# Fitting a helical minibinder to an archaeal Lrp/AsnC regulator

A surface of short side chains interspersed with charges poses an awkward chemical problem: a partner must bury enough of it to hold on without leaving polar groups stranded away from water. This site on an archaeal Lrp/AsnC family transcriptional regulator is such a surface, mixing valines and threonines with acidic residues and a lysine. Its partner here is a three-helix minibinder of 64 residues.

Target sequence: MIEREFRIDQKDREIITHIIENPEISQHKIAEKIGLTQPSVAMRLKKLKKMGAIEKQCGIAPTKLGLHIAKVEVVTTDTEELINRFIDCPYFLNGFIASGKKNVCLLFAGEEIPTLEAIVNGHIRPLEEVVSVEFNIIISTVKELITPIKMHIKRVKKQPCGIKIECKDCSLYKNDRCLGCPAIGQYKGNFW

Starting binder: MTEEEFMLLINELQKALMKAGISKAERREIKRAFKRVVDAPPGEFERIAREFIAMMRRMLERHQ

The predicted pose of the binder on its target:
């Protein structure tokens, strides 16, 4: 049996905490603050990174850039199928498989609430595996949600979520309630 | 068993059935039965959940 894969000591916890408080902090400054040499901090950081205990990721605050955030709670018979549909969707922030009757929670961000409603009503609610959906707009957050969003994306021919209807044939798109998919050439918003 | 424990088991069985490649008719049956569990009155939840679990186990056995 492999021993515990993830082991961190008090100095490792201090290193992690300083990085969380100031992601731009130098290893030299960390060493000064916790009473170690810079090589010792460097070695610990190499260990922590190799274990996956620390990961740096640039993110933006969607709400500060004018995006609405939608929380979509789903009762589905196929949790993995639903999650996998949206991995490459530009509107998609993250998804969770959860215990309970509502067994999937999806987060989307978008410029306009009608577009977020169009995703739910056109791309989620009609799915064969979906029993029910609750759609809510997040009014505010206690702590800022910071997440990576690619604001420039390579255009593709078909929506990544696998929906077969093209935007030009979609009544919500034609009626200007949906801005269209940022991954294809018919998107008419400004954020992507 | 608590309601949460029933739901965890139900989700695991649904995942196993989807991986087993059940038919379209079987998927519709699962969806209908699952909706009965989700909509169950509090006094009926355990009975309906146990019925659904038994149904799914029989279905999974047919696909072994």
């Amino acid at each position: 049996m492999i021993e515990r894969e993830f082991r961190i000591d008090q100095k490792d916890r201090e290193i992690i905490t300083h990085i969380i408080e100031n992601p731009e902090i130098s290893q030299h400054k960390i060493a000064e603050k916790i009473g170690l040499t810079q090589p010792s901090v460097a070695m610990r950081l190499k260990k922590l990174k190799k274990m996956g205990a620390i990961e740096k990721q640039c993110g933006i605050a969607p709400t500060k850039l004018g995006l609405h955030i939608a929380k979509v709670e789903v009762v589905t018979t196929d949790t993995e199928e639903l999650i996998n549909r949206f991995i490459d969707c530009p509107y998609f922030l993250n998804g969770f498989i959860a215990s309970g009757k509502k067994n999937v929670c999806l987060l989307f961000a978008g410029e306009e609430i009608p577009t977020l409603e169009a995703i739910v009503n056109g791309h989620i609610r009609p799915l064969e595996e979906v029993v029910s959906v609750e759609f809510n707009i997040i009014i505010s957050t206690v702590k800022e949600l910071i997440t990576p969003i690619k604001m420039h994306i390579k255009r593709v021919k078909k929506q990544p979520c696998g929906i077969k209807i093209e935007c030009k044939d979609c009544s919500l798109y034609k009626n200007d309630r949906c801005l269209g998919c940022p991954a294809i050439g018919q998107y008419k918003g400004n954020f992507w | 068993m608590t309601e949460e424990e029933f739901m965890l088991l139900i989700n695991e069985l649904q995942k196993a059935l989807m991986k087993a490649g059940i038919s379209k008719a079987e998927r519709r049956e699962i969806k209908r039965a699952f909706k009965r569990v989700v909509d169950a009155p509090p006094g009926e939840f355990e009975r309906i959940a146990r019925e659904f679990i038994a149904m799914m186990r029989r279905m999974l056995e047919r696909h072994q």

All structures and binding outcomes here come from computation rather than experiment. Each candidate is built on and compared with the template, the best design so far. Residues numbered above 64 belong to the target, and all others mentioned belong to the binder.

## Q14M/I30V

Q14 in helix 1 and I30 in helix 2 both rest against the target's loop residue T77. Introduce Q14M/I30V and the prediction is an improvement in binding. Both replacements keep that contact, and binder K31 now joins them. Methionine may cover the threonine's methyl group better than a polar amide does, though neither edit is tested alone. Both enter the template.

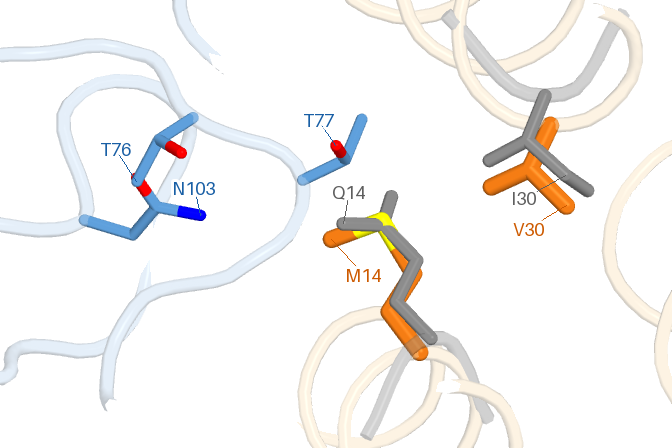
Q14M/I30V beside target T76, T77 and N103, with old side chains gray, new ones orange and target residues blue. Only one of the repeated predictions is pictured each time, with dashes for its possible hydrogen bonds; some don't hold up in repeat predictions, and the text doesn't count them.

## M14H/R27H

M14 lies against T77, while R27 in helix 2 forms a salt bridge with D78. The computed call for this pair is that binding is sharply down. No reliable bound arrangement emerges, so any explanation is tentative, but histidine is more polar than methionine and, being mostly neutral, a poor substitute for arginine.

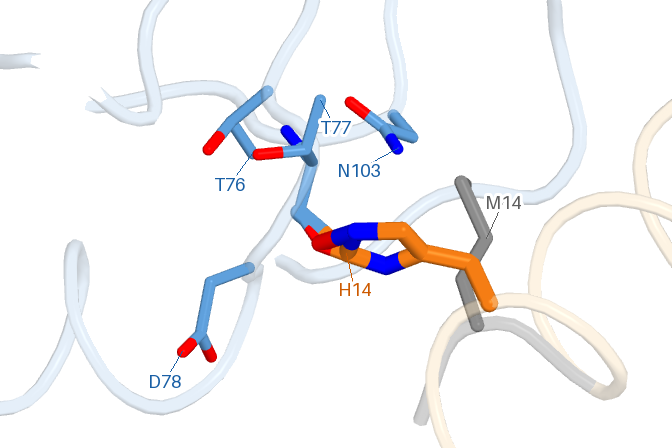
M14H near target T76, T77, D78 and N103.

## K15R/K24R/R27K

K15 in helix 1 pairs with E80. In helix 2, R27 pairs with D78 and K24 has no lasting partner. When introduced together, these edits are predicted to improve binding, and they are carried forward. R15 only grazes T79 and E80, R24 brushes E128, and K27 holds no steady contact. With both salt bridges gone, the contacts do not explain the gain.

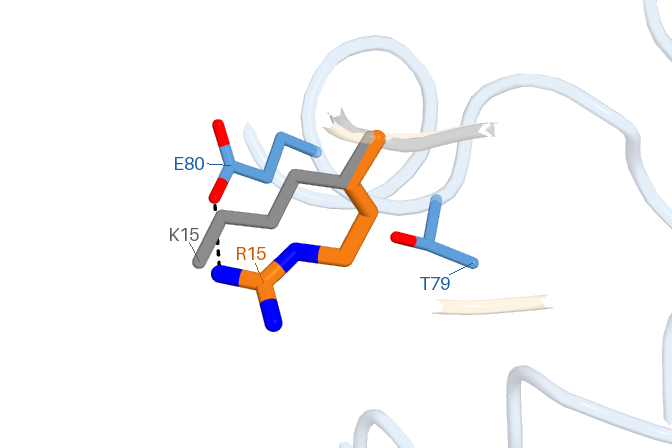
K15R beside target T79 and E80.

## M7Y/R28W/K31M

M7 in helix 1 covers G100 and K101. In helix 2, R28 skims E128, while K31 leans on V131 and hydrogen-bonds to the backbone of E128 and V130. Carrying these edits, the modelled complex appears less stable than the template's.

Y7 keeps methionine's contacts, W28 finds no partner, and M31 touches T77, E129 and V131. Binder F34 gains V131, but target K101 loses a salt bridge to E3 and a hydrogen bond to the V38 backbone. Lost polar bonds are a plausible cause, including those that methionine cannot supply at position 31.

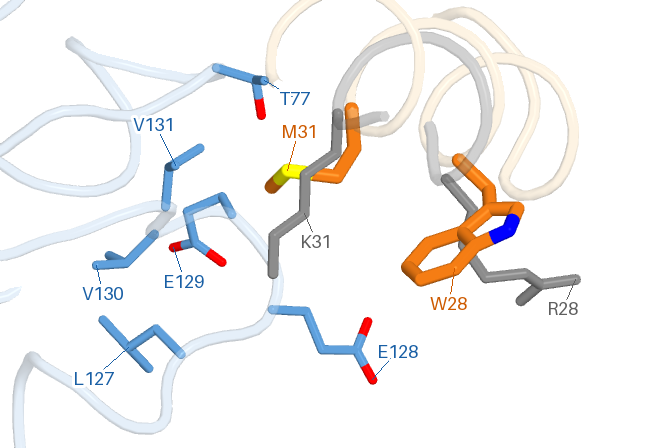
K31M and R28W near target T77 and the stretch from L127 to V131.

## E5Q/F6Y

Neither E5 nor F6, both in helix 1, steadily touches the target. Introduce E5Q/F6Y and what you get is better predicted binding, so the pair joins the template. The new residues also stay clear of the target. One edit removes a negative charge and the other adds a hydroxyl, but no direct contact accounts for the benefit.

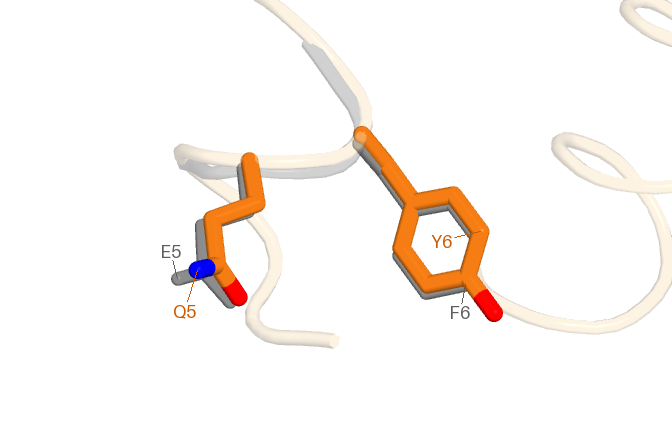
E5Q/F6Y, with no target residue near enough to be drawn.

## K19R/E46P

K19 in helix 1 just reaches E80, and E46 in helix 3 has no regular target contact. Here the call is that predicted binding is up, and both edits are kept. R19 forms a salt bridge with E80, and R15 settles against the same glutamate. P46 remains outside the interface. Arginine's longer reach and broad guanidinium group probably help, although an indirect effect of proline cannot be excluded.

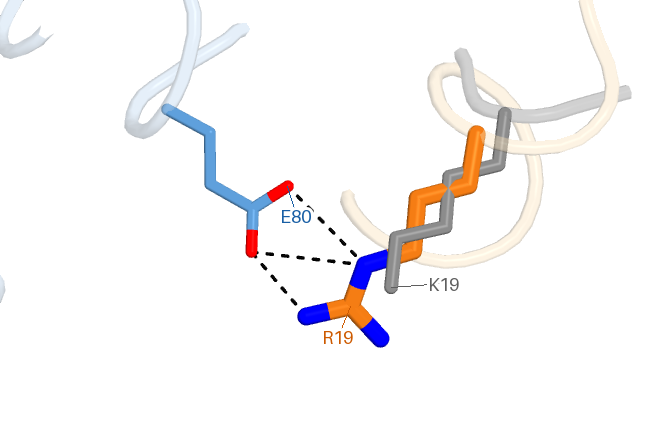
K19R beside target E80.

## M14N/V38D

M14 covers T77. V38 in helix 2 sits against V75 and K101, and its backbone hydrogen-bonds to that lysine. Placed in this binder, M14N/V38D severely impairs predicted binding. N14 hydrogen-bonds to the T77 backbone and D38 to S132, but M18 leaves T77, and R15 and R19 release E80. The new bonds apparently cannot repay the lost packing and the cost of stripping water from polar groups.

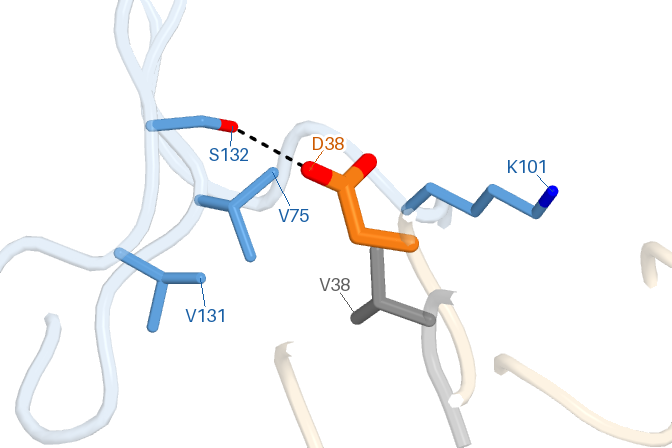
V38D among target V75, K101, V131 and S132.

## F34N/V38L

The ring of F34 in helix 2 spans V75, T76 and T77, and a turn later V38 meets V75 and K101. With these edits, the computed complex looks far less stable than the template's. N34 touches T77 and V131, and L38 keeps valine's neighbours without the backbone hydrogen bond. R15 slips from E80 and K31 from T77. A small amide probably cannot replace the broad ring, though leucine may share the blame.

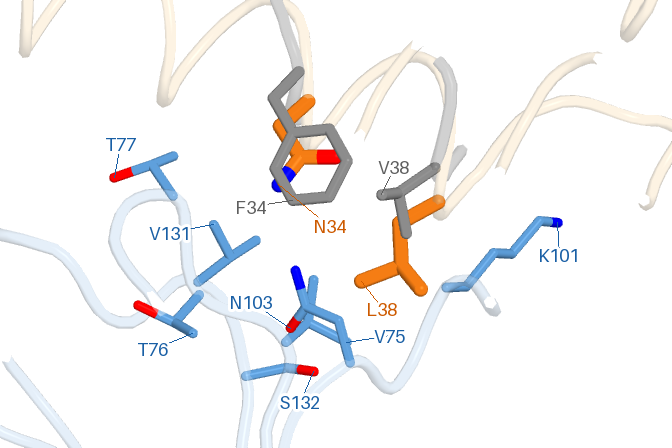
F34N/V38L with target residues including V75, T77, K101 and V131.

## F34T/K35I

F34 covers V75 through T77, and its neighbour K35 rests on V131. Introduce F34T/K35I and the expected result is a decline in binding. I35 retains V131, but T34 makes only glancing contact with V75, T77 and V131, and R15 loses E80. Threonine seems too short to fill the ring's place.

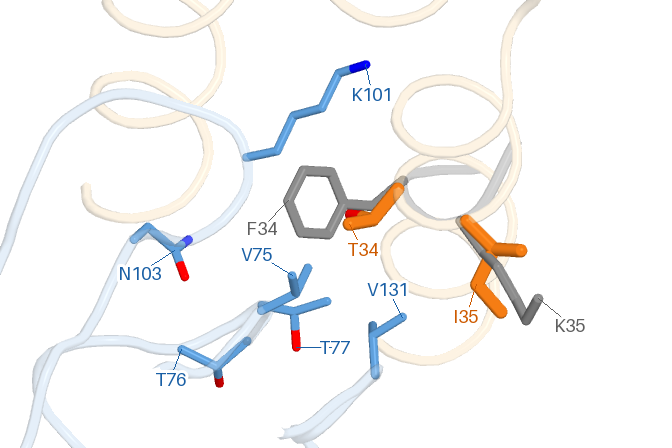
F34T/K35I facing target residues including V75, T76, T77 and V131.

## M7E/V38A

M7 and V38 both contact K101, with M7 also on G100 and V38 on V75. The prediction for this pair has binding steeply down. E7 stays against G100 and K101, whereas A38 scarcely reaches its partners and R15 leaves E80. Alanine may leave a gap, and glutamate may be costly to bury even beside a lysine.

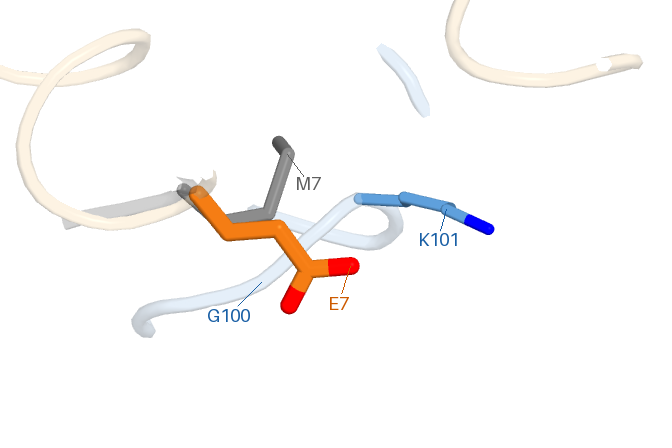
M7E beside target G100 and K101.

## F34N/F45L

F34 lies across V75 through T77, and F45 in helix 3 presses on K101. Once introduced, F34N/F45L is predicted to impair binding greatly. The candidate cannot be placed on the target with confidence. Removing both rings plausibly takes away too much nonpolar contact.

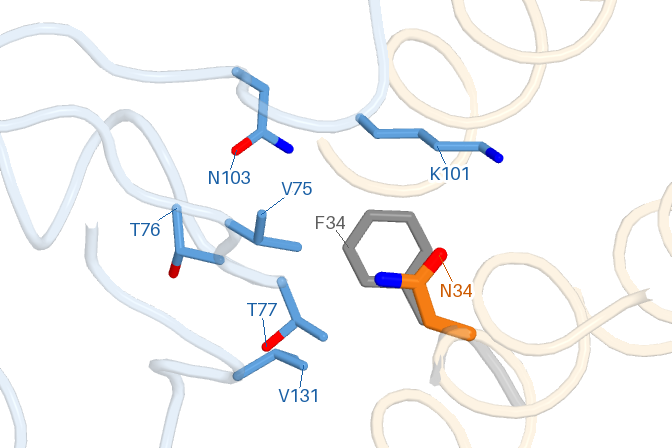
F34N laid onto the template's pose, near target V75, T76 and T77.

## M18F/F34K

M18 in helix 1 contacts T77 and D78, adjoining the patch under F34. Carrying M18F/F34K, the modelled complex appears much less stable than the template's, and its geometry is uncertain. Lysine would bring a charge onto an uncharged patch, while a rigid ring at position 18 may fit less easily than methionine.

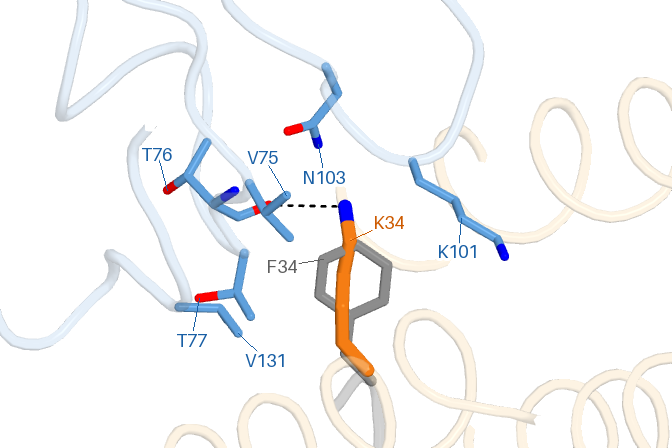
F34K with target residues including V75, T76, T77 and K101.

## E3L/K31T

E3 in helix 1 forms a salt bridge with K101. K31 runs along T77, E128 and V131 and bonds to the backbone of E128 and V130. Make these edits and what follows is a large fall in predicted binding. L3 has no stable contact, while T31 hydrogen-bonds to T77 and touches E129. That bond seems a poor exchange for polar attachments at two separate loops.

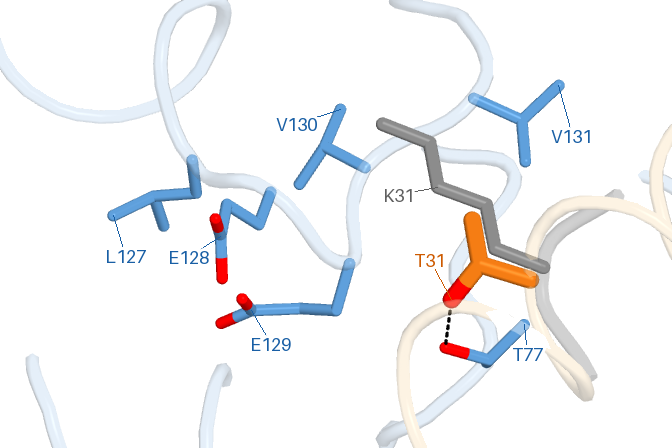
K31T near target T77, E128, E129, V130 and V131.

## M7D/M14H

These methionines cover different loops, M7 at G100 and K101, and M14 at T77. The computed verdict is that binding is far down. No dependable pose is found, but the result fits a preference for less polar side chains at one or both positions.

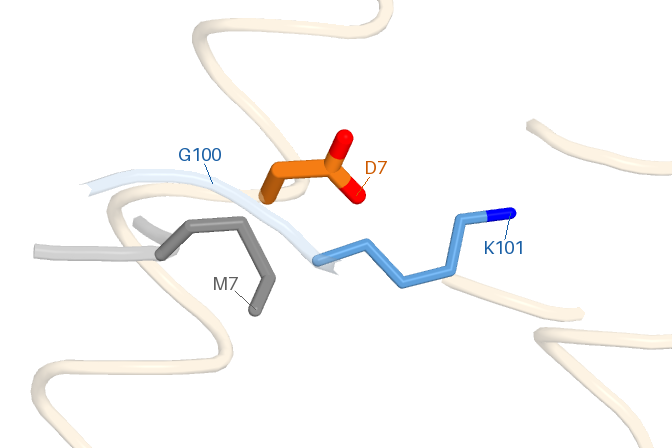
M7D beside target G100 and K101.

## R28A/V30H/V38K

Along helix 2, R28 brushes E128, V30 meets T77, and V38 meets V75 and K101. In this binder, the three edits strongly impair predicted binding. The new contacts cannot be assigned reliably. K38 may repel K101, and histidine may crowd T77.

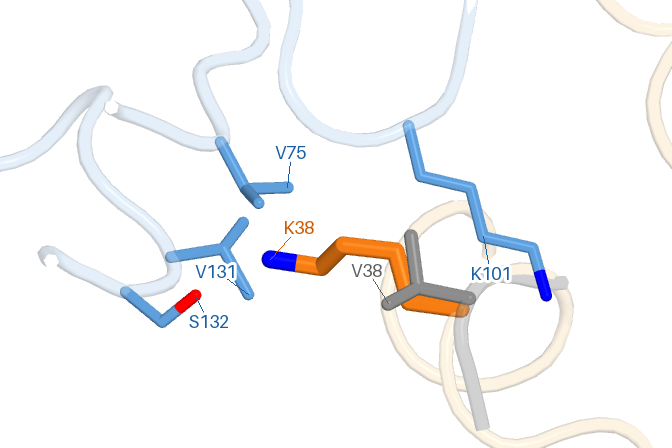
V38K laid onto the template's pose, near target V75, K101, V131 and S132.

## R24Y/F34V

In the current template, R24 forms a salt bridge with E128, and F34 covers V75 through T77. With R24Y/F34V, the predicted complex appears less stable. Y24 only skims E128, and V34 contacts T77 and V131 but misses V75 and T76. The R15 contact with E80 and the V38 backbone bond also disappear. Lost charge pairing and reduced coverage may both contribute.

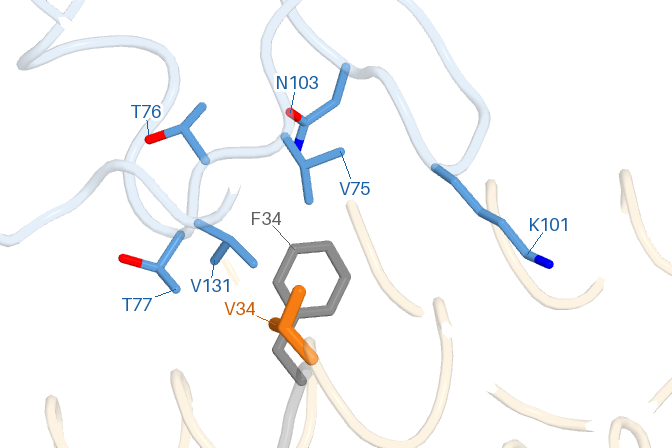
F34V with target residues including V75, T76, T77 and V131.

## M7Y/V37L

M7 rests on G100 and K101, and V37 in helix 2 lightly touches K101. Introduce M7Y/V37L and there is essentially no shift in predicted binding, so the template stays. Y7 preserves the loop contacts, while L37 has no steady partner. K101 loses its bonds to E3 and the V38 backbone, and R15 leaves E80. These losses seem tolerable, which points toward K31M or R28W as the liability in the earlier M7Y candidate.

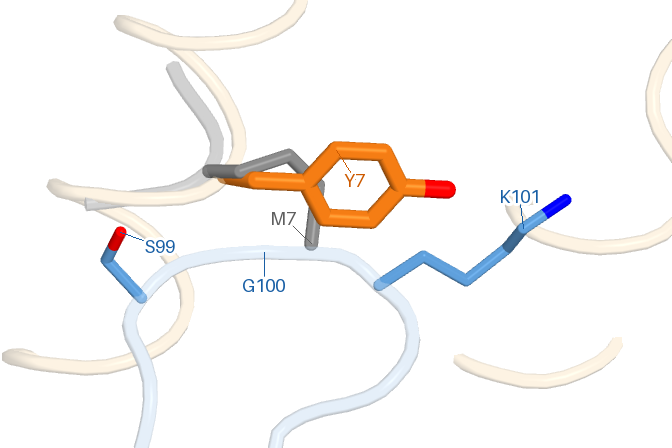
M7Y beside target S99, G100 and K101.

## V30S/K31N

V30 and K31 both touch T77, and K31 also reaches V131 and the backbone of E128 and V130. The call here is that expected binding is down. S30 hardly meets T77, N31 keeps only the E128 backbone bond, and V38 no longer lies against K101. The shorter side chains probably sacrifice both packing and reach.

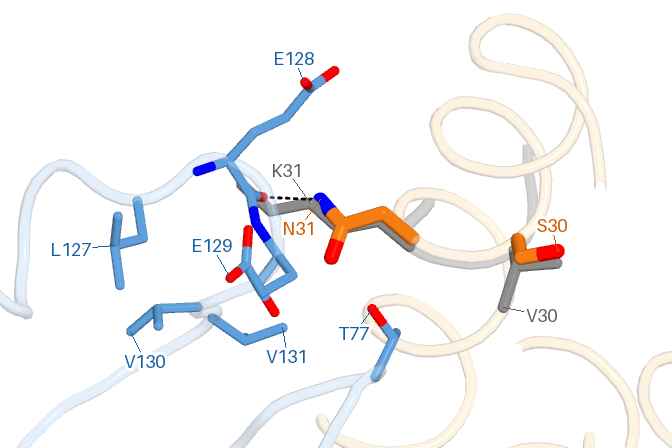
V30S/K31N near target T77 and the stretch from L127 to V131.

## What this target asks of a binder

The best design is the template established by K19R/E46P. It carries E5Q/F6Y/Q14M/K15R/K19R/K24R/R27K/I30V/E46P, has a confidently modelled interface, and is predicted to bind far better than the start.

Final binder: MTEEQYMLLINELMRALMRAGISRAEKREVKRAFKRVVDAPPGEFPRIAREFIAMMRRMLERHQ

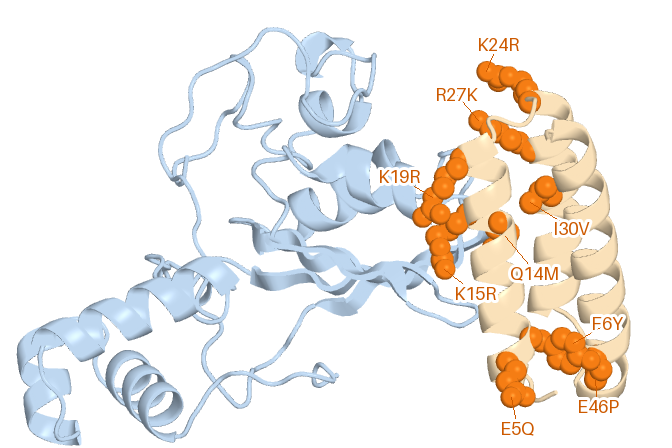
The final complex, with the target pale blue, the binder pale orange and side chains that differ from the start as orange spheres.

The predictions favor a nonpolar centre over target V75 through T77, with the broad ring of F34 supported by M14, M18 and V30. At the G100 and K101 loop they favor nonpolar cover from M7, V38 and F45, with tyrosine apparently tolerated at position 7.

Around this centre, they favor long charged side chains. K31 both packs against the target and bonds to its backbone, R19 and R15 meet E80, and R24 pairs with E128. N11, never edited, hydrogen-bonds to G100 and N103, while the E3 salt bridge to K101 appears dispensable.

Because the edits come in groups, these preferences remain inferences. Taken together, the predictions argue against a smaller or charged side chain at position 34, a tiny or charged one at 38, polar residues at 14 and 30, acids at 7, and replacing the lysine at 31. In these models, new hydrogen bonds do not make up for the loss of established contacts.